Scientist: The binder covers a pocket lined with aromatic residues, and the loops around it, on a peptidylprolyl isomerase from Dothideomycetes.

The target is: MLPSFTNFSRPLRQAAPTVIRSFSGTAAIMGVQKTVISEGSGASPQKGDTVTMEYTGWLRTPGQPEEKGKQFDSTTGRGSFQTPIGVGRVIKGWDEGVVTMKLGEKARLDITSDFAYGSQAFPGLIPPNSDLIFEVELKKIN

The starting antibody Fv is: VH: QITLKESGPTLVKPTQTLTLTCTVSGFDFTNANFNWIRQPPGKALEWLGVIPTNNSTAYNAAFMSRLTITKDNSKNQVVLTMNNMDPVDTATYYCARNDFMAPHLAFDYWGQGTLVTVSS VL: DIQMTQSPSSLSASVGDRVTITCKASQDIDKYLAWYQQKPGKAPKLLIYDASNRETGVPDRFSGSGYGTDFTFTISSLQPEDIATYFCQQYLSGPWTFGQGTKLEIK

Co-folded model of the target and the binder:
Amino acid sequence: MLPSFTNFSRPLRQAAPTVIRSFSGTAAIMGVQKTVISEGSGASPQKGDTVTMEYTGWLRTPGQPEEKGKQFDSTTGRGSFQTPIGVGRVIKGWDEGVVTMKLGEKARLDITSDFAYGSQAFPGLIPPNSDLIFEVELKKIN
Amino acid sequence: QITLKESGPTLVKPTQTLTLTCTVSGFDFTNANFNWIRQPPGKALEWLGVIPTNNSTAYNAAFMSRLTITKDNSKNQVVLTMNNMDPVDTATYYCARNDFMAPHLAFDYWGQGTLVTVSS
Amino acid sequence: DIQMTQSPSSLSASVGDRVTITCKASQDIDKYLAWYQQKPGKAPKLLIYDASNRETGVPDRFSGSGYGTDFTFTISSLQPEDIATYFCQQYLSGPWTFGQGTKLEIK
Repeated sequence: MLPSFTNFSRPLRQAAPTVIRSFSGTAAIMGVQKTVISEGSGASPQKGDTVTMEYTGWLRTPGQPEEKGKQFDSTTGRGSFQTPIGVGRVIKGWDEGVVTMKLGEKARLDITSDFAYGSQAFPGLIPPNSDLIFEVELKKIN
Repeated sequence: QITLKESGPTLVKPTQTLTLTCTVSGFDFTNANFNWIRQPPGKALEWLGVIPTNNSTAYNAAFMSRLTITKDNSKNQVVLTMNNMDPVDTATYYCARNDFMAPHLAFDYWGQGTLVTVSS
Repeated sequence: DIQMTQSPSSLSASVGDRVTITCKASQDIDKYLAWYQQKPGKAPKLLIYDASNRETGVPDRFSGSGYGTDFTFTISSLQPEDIATYFCQQYLSGPWTFGQGTKLEIK
């Protein structure tokens, strides 16, 4: 009846890959989806930049894509995390999501398992095929 | 310059408790997961357990009744405690790290290991 | 638990030879397979992760391949310093498990 793909209408065709954008709010996300929590200003990181991040990560609750499940890690209480970004030093969802952030931005990253740990599990903490939710803040670039 | 170094007794008697310490330097101690692995003479390596960044330890079921892993962030140390040692527990004991923020969970750095002999 | 079966258990080869070691998992482990080199009296050193990716600083003569249950580690041209025991390891799920090792000697 209606074969329209109107949710594919975001016009960043030449800049951002479609992999970081899900279809409508009722469709499963593919890869990573970033939602801004608090706007930043200024530059975004370039590939290979060292970013300083604060984050908290949760498992996504199965069947409830907006709901945070068990928290598996946080920088709260232990200091910021530094990493080169966009170059395969972190999970793919971070590499693709964090490079779109502006300095000072806080964001939510919804990451499908294939952009995280895939079918591998971390004993007692991350089940196989886990989708993840991160809340992240970009504190510093280089 | 990432360094892990195991220390502790090299000889324990059956039924005694083994305590080994892994002293870590060259990276932010709070940003990694620390594993204990052992190698009995002439046998495959055996994973004993892990203490991740959030301290939600997990143990190999074969050892979990006698095994405790803890860490001391102020000393950059990971501690293995293994109760009720038996001669079959004679092995070289290693600490090793992985980082679950990284794209793989292989063990990228290991200590040199320490041989622990359990005998009367 | 996932059992890792490695073959051969020992191997003798000449400098310059191509060396192949295999590792078989008792169930599908996707790509989550590492290869380590362990020289006598030393810690294991990570050579290959995710079946085929060389760790930083590892010479090009070391390579890995495979997916699922059957994995191969290759040294394309054996060097004298490659005398070691080589292990595979799965990290699909805990407990993380290791192959028995392949002792490589120069003849």

Colleague: Every structure and outcome here is an in silico prediction, with nothing measured. HC and LC mark the binder's heavy and light chains, each numbered sequentially rather than by an antibody scheme. Residues without a chain label are the target's. Each design is compared with the parent, the best so far.

Scientist: Is it true that HC p.Asn31Gln would leave binding unaffected?

Colleague: No, predicted binding rises, and this becomes the parent. HC Asn31 hydrogen-bonds to Arg78, whereas glutamine rests against Phe81. Its extra methylene probably helps it reach that ring.

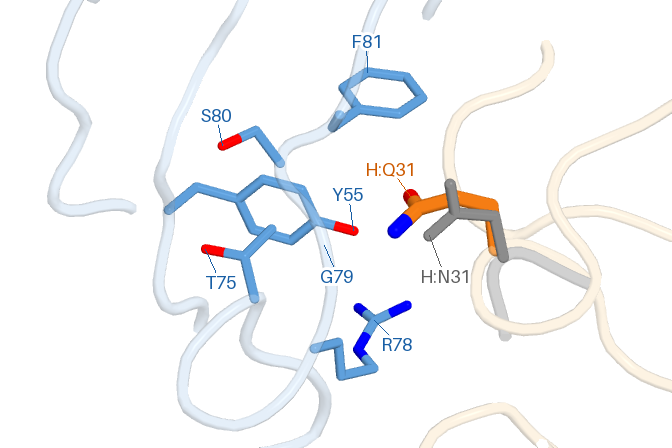
HC p.Asn31Gln is shown with the old side chain gray, the new one orange, and target residues, including Arg78 and Phe81, blue. Each close-up shows one of several predicted models, with close polar atoms joined by dashes; a bond that most other predictions lack is treated as absent in the text.

Scientist: Is HC p.Ser56Thr expected to increase affinity?

Colleague: No, little change is expected, and the parent stays. Threonine's added methyl turns a glancing contact with Leu125 into packing, apparently too small a gain to matter.

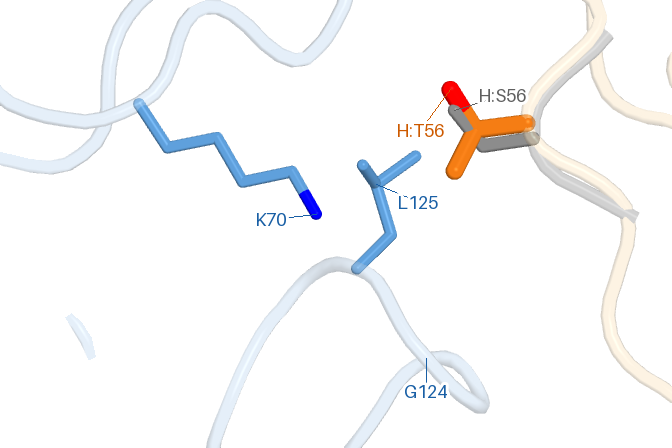
HC p.Ser56Thr is shown with target Lys70, Gly124 and Leu125.

Scientist: Should I expect HC p.Asp28Glu/p.Ser56Leu to boost binding?

Colleague: No, expect about the same, so neither swap is kept. HC residue 28 loses a faint contact with Ser80, and leucine at HC 56 only brushes Leu125, as serine does. Both positions seem peripheral.

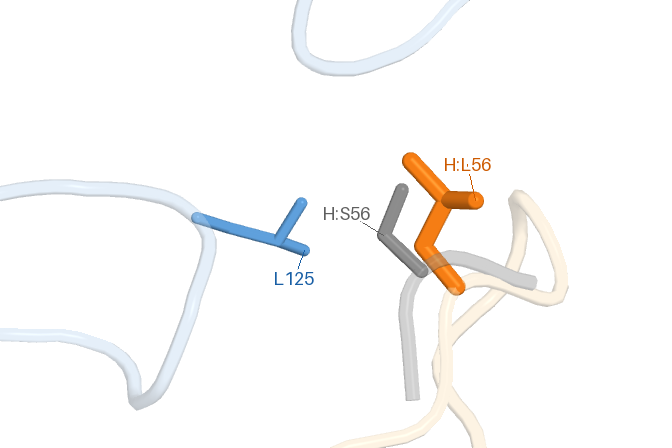
HC p.Ser56Leu is shown beside target Leu125.

Scientist: HC p.Phe100Ile: good idea or bad idea for binding?

Colleague: Neither, really. Predicted binding holds steady, and the parent stays. Isoleucine keeps the backbone hydrogen bond to Tyr117 and the packing against Phe122 and Ile126, but gives up Asp73 and Leu125. New hydrogen bonds may compensate, from HC Gln31 to the Gly79 backbone and from the HC Met101 backbone to Tyr117.

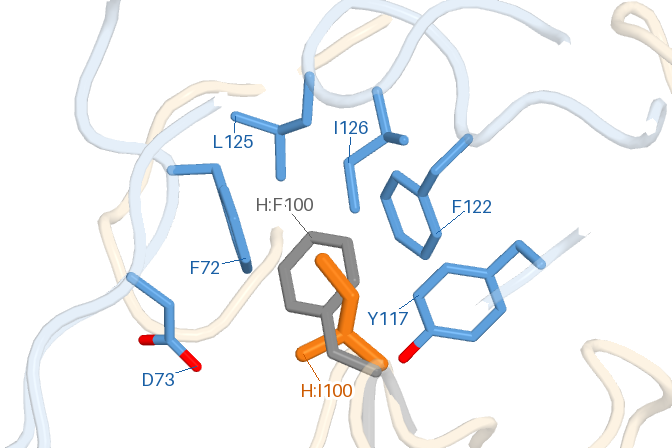
HC p.Phe100Ile is shown among target Asp73, Tyr117, Phe122, Leu125 and Ile126.

Scientist: With HC p.Asn98Met, is binding tightened or loosened?

Colleague: Seemingly neither, in the prediction, so the swap is dropped. Methionine presses against Phe122, which asparagine only grazes, and HC Asp99 gains a salt bridge to Arg89. However, HC Arg97 now puts a like charge near Arg89, while HC Val50 and LC Trp96 come off Phe122. The gains and losses may cancel.

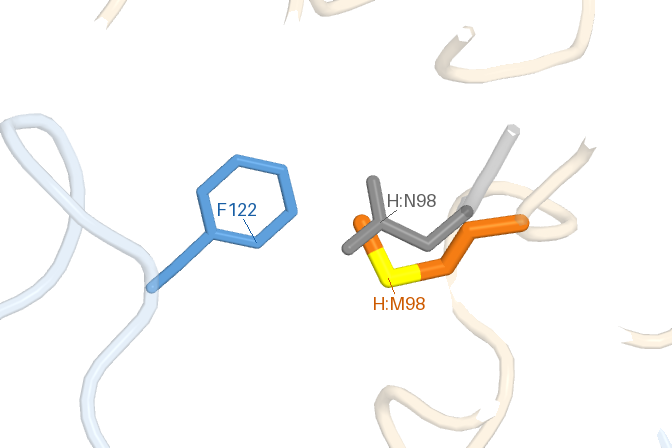
HC p.Asn98Met is shown beside target Phe122.

Scientist: Is it true that HC p.Asp28Tyr/p.Leu105Gly would leave binding unaffected?

Colleague: No, predicted binding drops, and the parent stays. HC residue 28 merely trades a faint contact with Ser80 for one with Gln82. In CDR-H3, glycine makes a backbone hydrogen bond to Gln120 but cannot replace leucine's packing against Gln120 and Phe122. HC Asn33, HC Val50 and HC Pro52 lose Phe122 too. I suspect the missing side chain, though the swaps aren't separated.

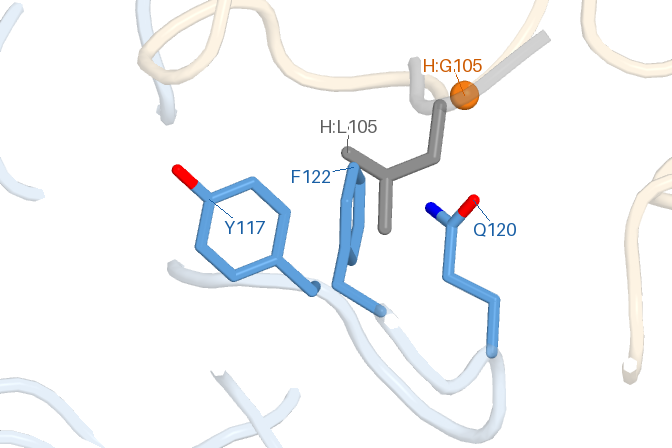
HC p.Leu105Gly is shown with target Tyr117, Gln120 and Phe122.

Scientist: Is HC p.Thr30Ala/p.Gln31His expected to increase affinity?

Colleague: No, essentially no change is expected, and neither is kept. Alanine retains threonine's packing and hydrogen bond with Arg78, the bond coming from the binder's backbone. Histidine leaves Phe81 but meets Thr75 and hydrogen-bonds to the Gly79 backbone, perhaps an even trade.

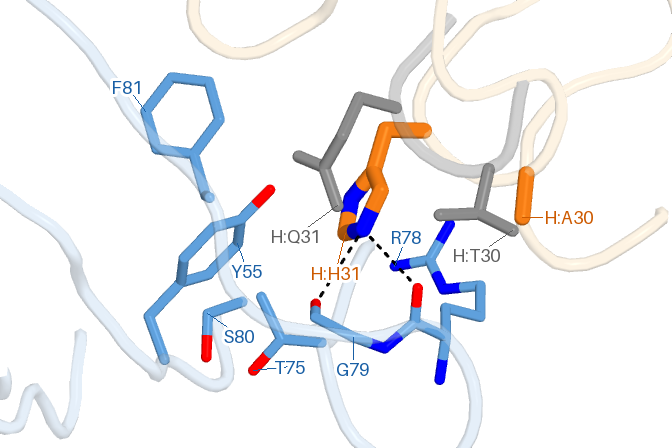
HC p.Thr30Ala/p.Gln31His is shown with target Thr75, Arg78, Gly79 and Phe81.

Scientist: Should I expect HC p.Met101Tyr to boost binding?

Colleague: No, expect a decline, so the parent stays. This CDR-H3 methionine sits in the pocket formed by Tyr55, Phe81, Trp94 and Phe134. Tyrosine adds hydrogen bonds to Tyr55 and Asp73 but loses Trp94, and LC Trp96 slips off Phe122. A rigid ring with a polar tip may fit this greasy hollow less well.

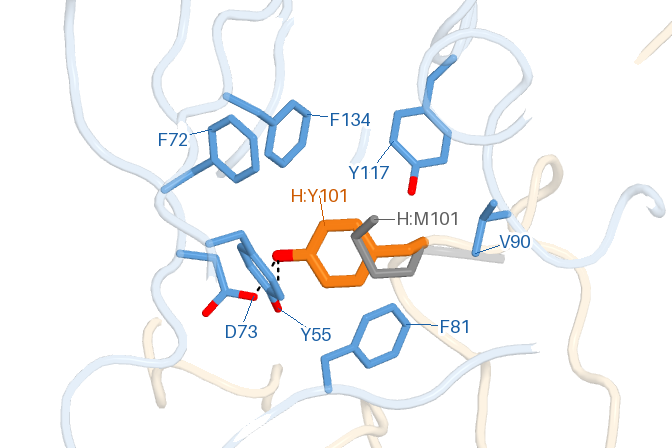
HC p.Met101Tyr is shown among target Tyr55, Asp73, Phe81 and Phe134.

Scientist: HC p.Thr53Tyr: good idea or bad idea?

Colleague: Predicted binding drops sharply, so threonine stays. Both residues hydrogen-bond to Asp73 from CDR-H2, and tyrosine also lies against Asp73, Arg78 and Leu125. Yet packing is lost between HC Thr30 and Arg78, HC Trp47 and Pro123, and HC Val50 and Phe122. The bulky ring seems to gain contacts at its neighbours' expense.

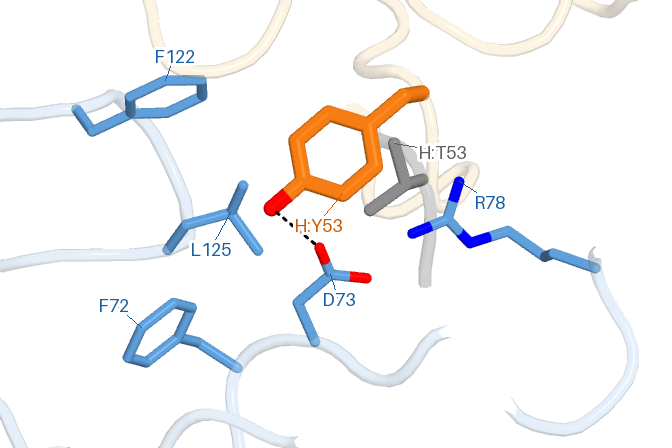
HC p.Thr53Tyr is shown with target Asp73, Arg78 and Leu125.

Scientist: With LC p.Gly94Arg, is binding tightened or loosened?

Colleague: Loosened, by the look of the prediction, and the parent stays. The CDR-L3 glycine grazes Pro123, while arginine finds no stable partner. HC Trp47 loses Pro123, and HC Val50 and HC Pro52 lose Phe122. A large side chain here may disturb how that target loop settles.

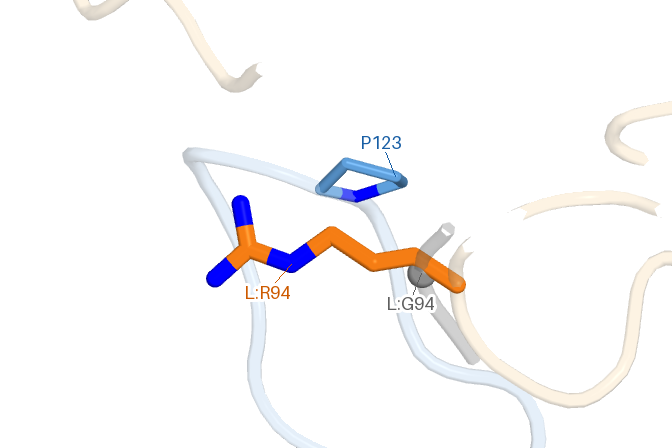
LC p.Gly94Arg is shown beside target Pro123.

Scientist: Is it true that HC p.Phe100Leu/p.Met101Leu would leave binding unaffected?

Colleague: No, predicted binding rises, and both swaps enter the parent. HC Leu101 keeps methionine's aromatic partners and its backbone-to-backbone hydrogen bond with Ile91. HC Leu100 only brushes Asp73 here, giving up phenylalanine's broad packing and the bond to Tyr117. The contacts don't explain the gain, and neither swap can be credited alone.

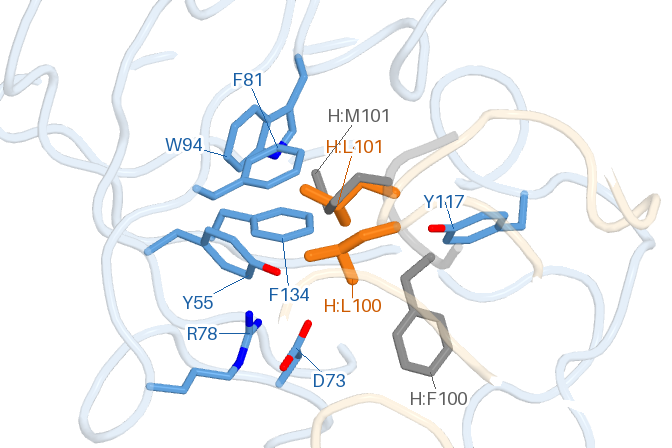
HC p.Phe100Leu/p.Met101Leu is shown with target Tyr55, Asp73, Phe81, Trp94 and Phe134.

Scientist: Is HC p.Asn33Gln/LC p.Leu92Thr expected to increase affinity?

Colleague: No, a decrease is expected, so neither is kept. HC residue 33 goes from packing against Phe122 to skimming it, and HC Val50 loses that ring too. LC Thr92 keeps the backbone bond with Ala121 but lacks leucine's contact with Ser119. Either swap could be responsible.

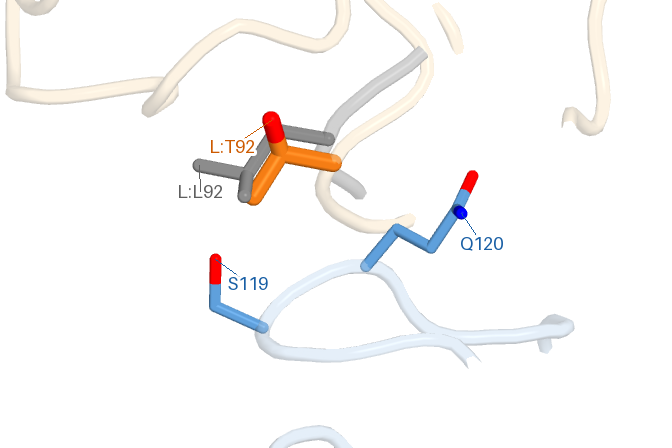
LC p.Leu92Thr is shown with target Ser119 and Gln120.

Scientist: Should I expect HC p.Pro52Ile/LC p.Asp30Glu to boost binding?

Colleague: No, expect a steep decline, and the parent stays. HC Pro52 touches Phe122 and Leu125, whereas isoleucine holds only Leu125. LC Glu30 turns a faint contact with Ser119 into a hydrogen bond, but LC Tyr32 stops packing there. Proline may be shaping CDR-H2, though this pair can't establish that.

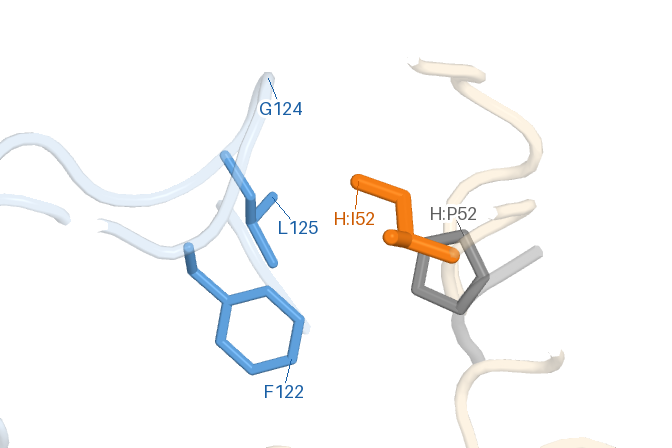
HC p.Pro52Ile is shown with target Phe122, Gly124 and Leu125.

Scientist: HC p.Leu105Trp: good idea or bad idea?

Colleague: Good idea by the prediction: affinity rises, making this the parent. Leucine meets Gln120 and Phe122, and tryptophan keeps both while adding Tyr117, Ala121 and Ile126. Its broad, flat indole probably covers loop surface that leucine leaves exposed.

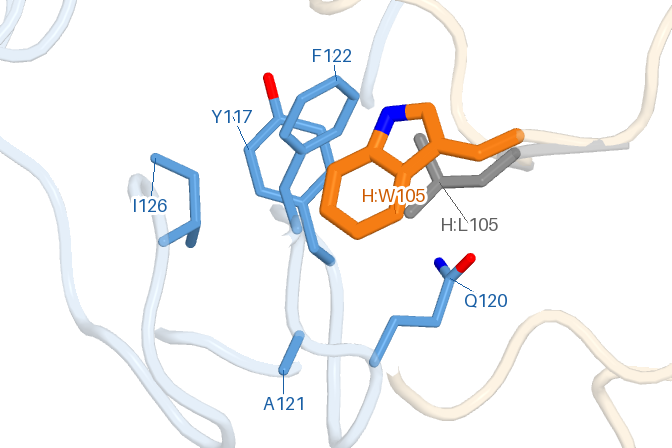
HC p.Leu105Trp is shown with target Tyr117, Gln120, Ala121, Phe122 and Ile126.

Scientist: With HC p.Pro103Leu/p.Trp105Met, is binding tightened or loosened?

Colleague: Loosened, as modelled, so the parent stays. HC Pro103 sits against Val90 and makes a backbone hydrogen bond to Gln120, while leucine only skims Gly88, Arg89 and Val90. Methionine loses tryptophan's reach to Ala121 and Ile126. Less coverage and a more flexible CDR-H3 could both contribute.

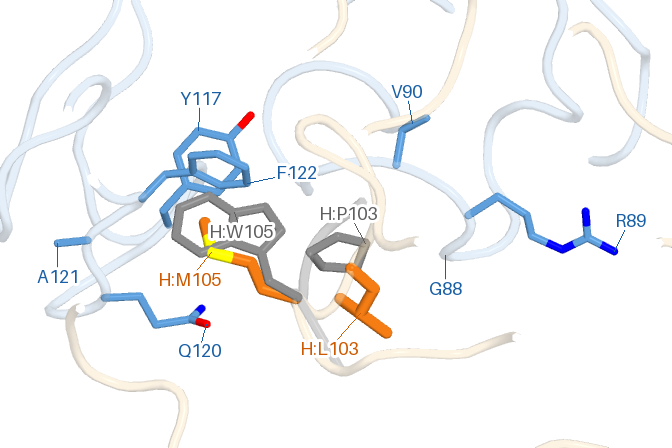
HC p.Pro103Leu/p.Trp105Met is shown with target Arg89, Val90, Gln120 and Phe122.

Scientist: Is it true that HC p.Thr30Gln/p.Trp105Thr would leave binding unaffected?

Colleague: No, predicted binding falls a long way, and neither is kept. HC Thr105 hydrogen-bonds to Gln120 but, of tryptophan's partners, packs only against Phe122. HC Gln30 still holds Arg78 but loses the bond to its backbone, and HC Gln31 loses the bonds it makes in the parent to Arg78 and Gly79. Lost coverage fits the other results at HC 105, but CDR-H1 may share the blame.

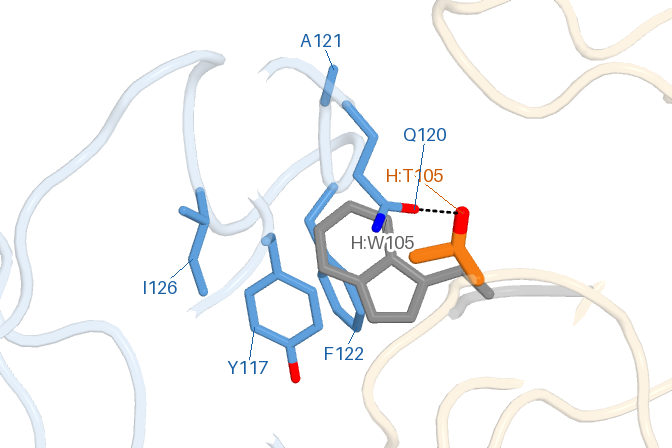
HC p.Trp105Thr is shown with target Tyr117, Gln120, Phe122 and Ile126.

Scientist: Is HC p.Val50Met/p.Pro52Ile expected to increase affinity?

Colleague: No, a large decrease is expected, and the parent stays. Methionine keeps valine's contact with Phe122 and adds Pro123, while isoleucine retains Phe122 and Leu125. However, HC Asn33 loses Phe122, and HC Asn54 loses its hydrogen bond to the Phe72 backbone. Both designs lacking HC Pro52 fare much worse, suggesting a structural role, although neither isolates it.

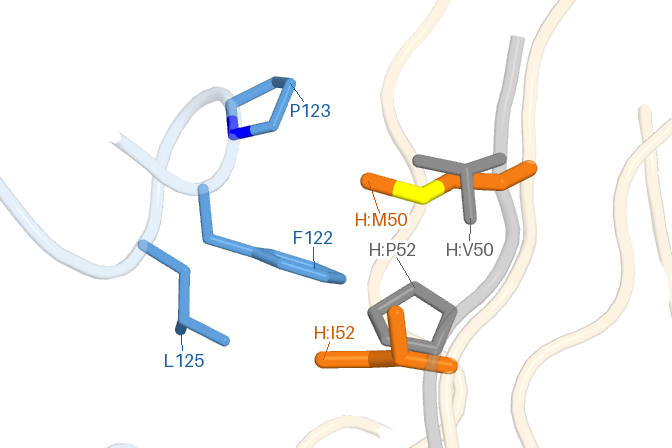
HC p.Val50Met/p.Pro52Ile is shown with target Phe122, Pro123 and Leu125.

Scientist: Which design comes out best overall?

Colleague: The one carrying HC p.Asn31Gln/p.Phe100Leu/p.Met101Leu/p.Leu105Trp. It is predicted to bind far better than the start, with a confidently modelled interface.

Its sequence is: VH: QITLKESGPTLVKPTQTLTLTCTVSGFDFTQANFNWIRQPPGKALEWLGVIPTNNSTAYNAAFMSRLTITKDNSKNQVVLTMNNMDPVDTATYYCARNDLLAPHWAFDYWGQGTLVTVSS VL: DIQMTQSPSSLSASVGDRVTITCKASQDIDKYLAWYQQKPGKAPKLLIYDASNRETGVPDRFSGSGYGTDFTFTISSLQPEDIATYFCQQYLSGPWTFGQGTKLEIK

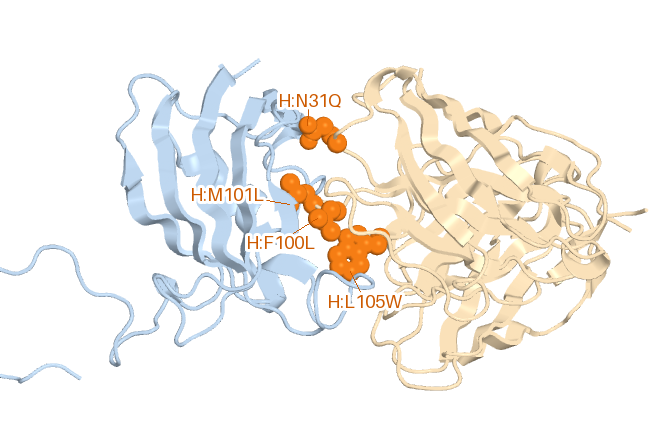
The whole final complex is shown with the target pale blue, the binder pale orange and the changed side chains as orange spheres.

Scientist: So what does this target want from a binder?

Colleague: The predictions favor a hydrophobic CDR-H3. HC 101 puts an aliphatic side chain in the aromatic pocket while its backbone pairs with Ile91, and HC 105 does best as tryptophan, spread over the loop from Tyr117 to Ile126. HC 100 needn't be aromatic: in the final complex, its leucine lies against Phe72, Asp73, Phe122 and Leu125. At the rim, glutamine at HC 31 reaches Phe81 and hydrogen-bonds to Arg78 and the adjoining backbone.

They also favor preserving the cradle around Phe122 and Pro123, which includes HC Asn33, HC Trp47, HC Val50, HC Pro52 and LC Trp96. They argue against tyrosine at HC 53 or HC 101 and arginine at LC 94. Paired swaps add a less certain warning against shrinking HC 105 or replacing the prolines at HC 52 and HC 103. Above all, avoid trading that packing for an extra hydrogen bond.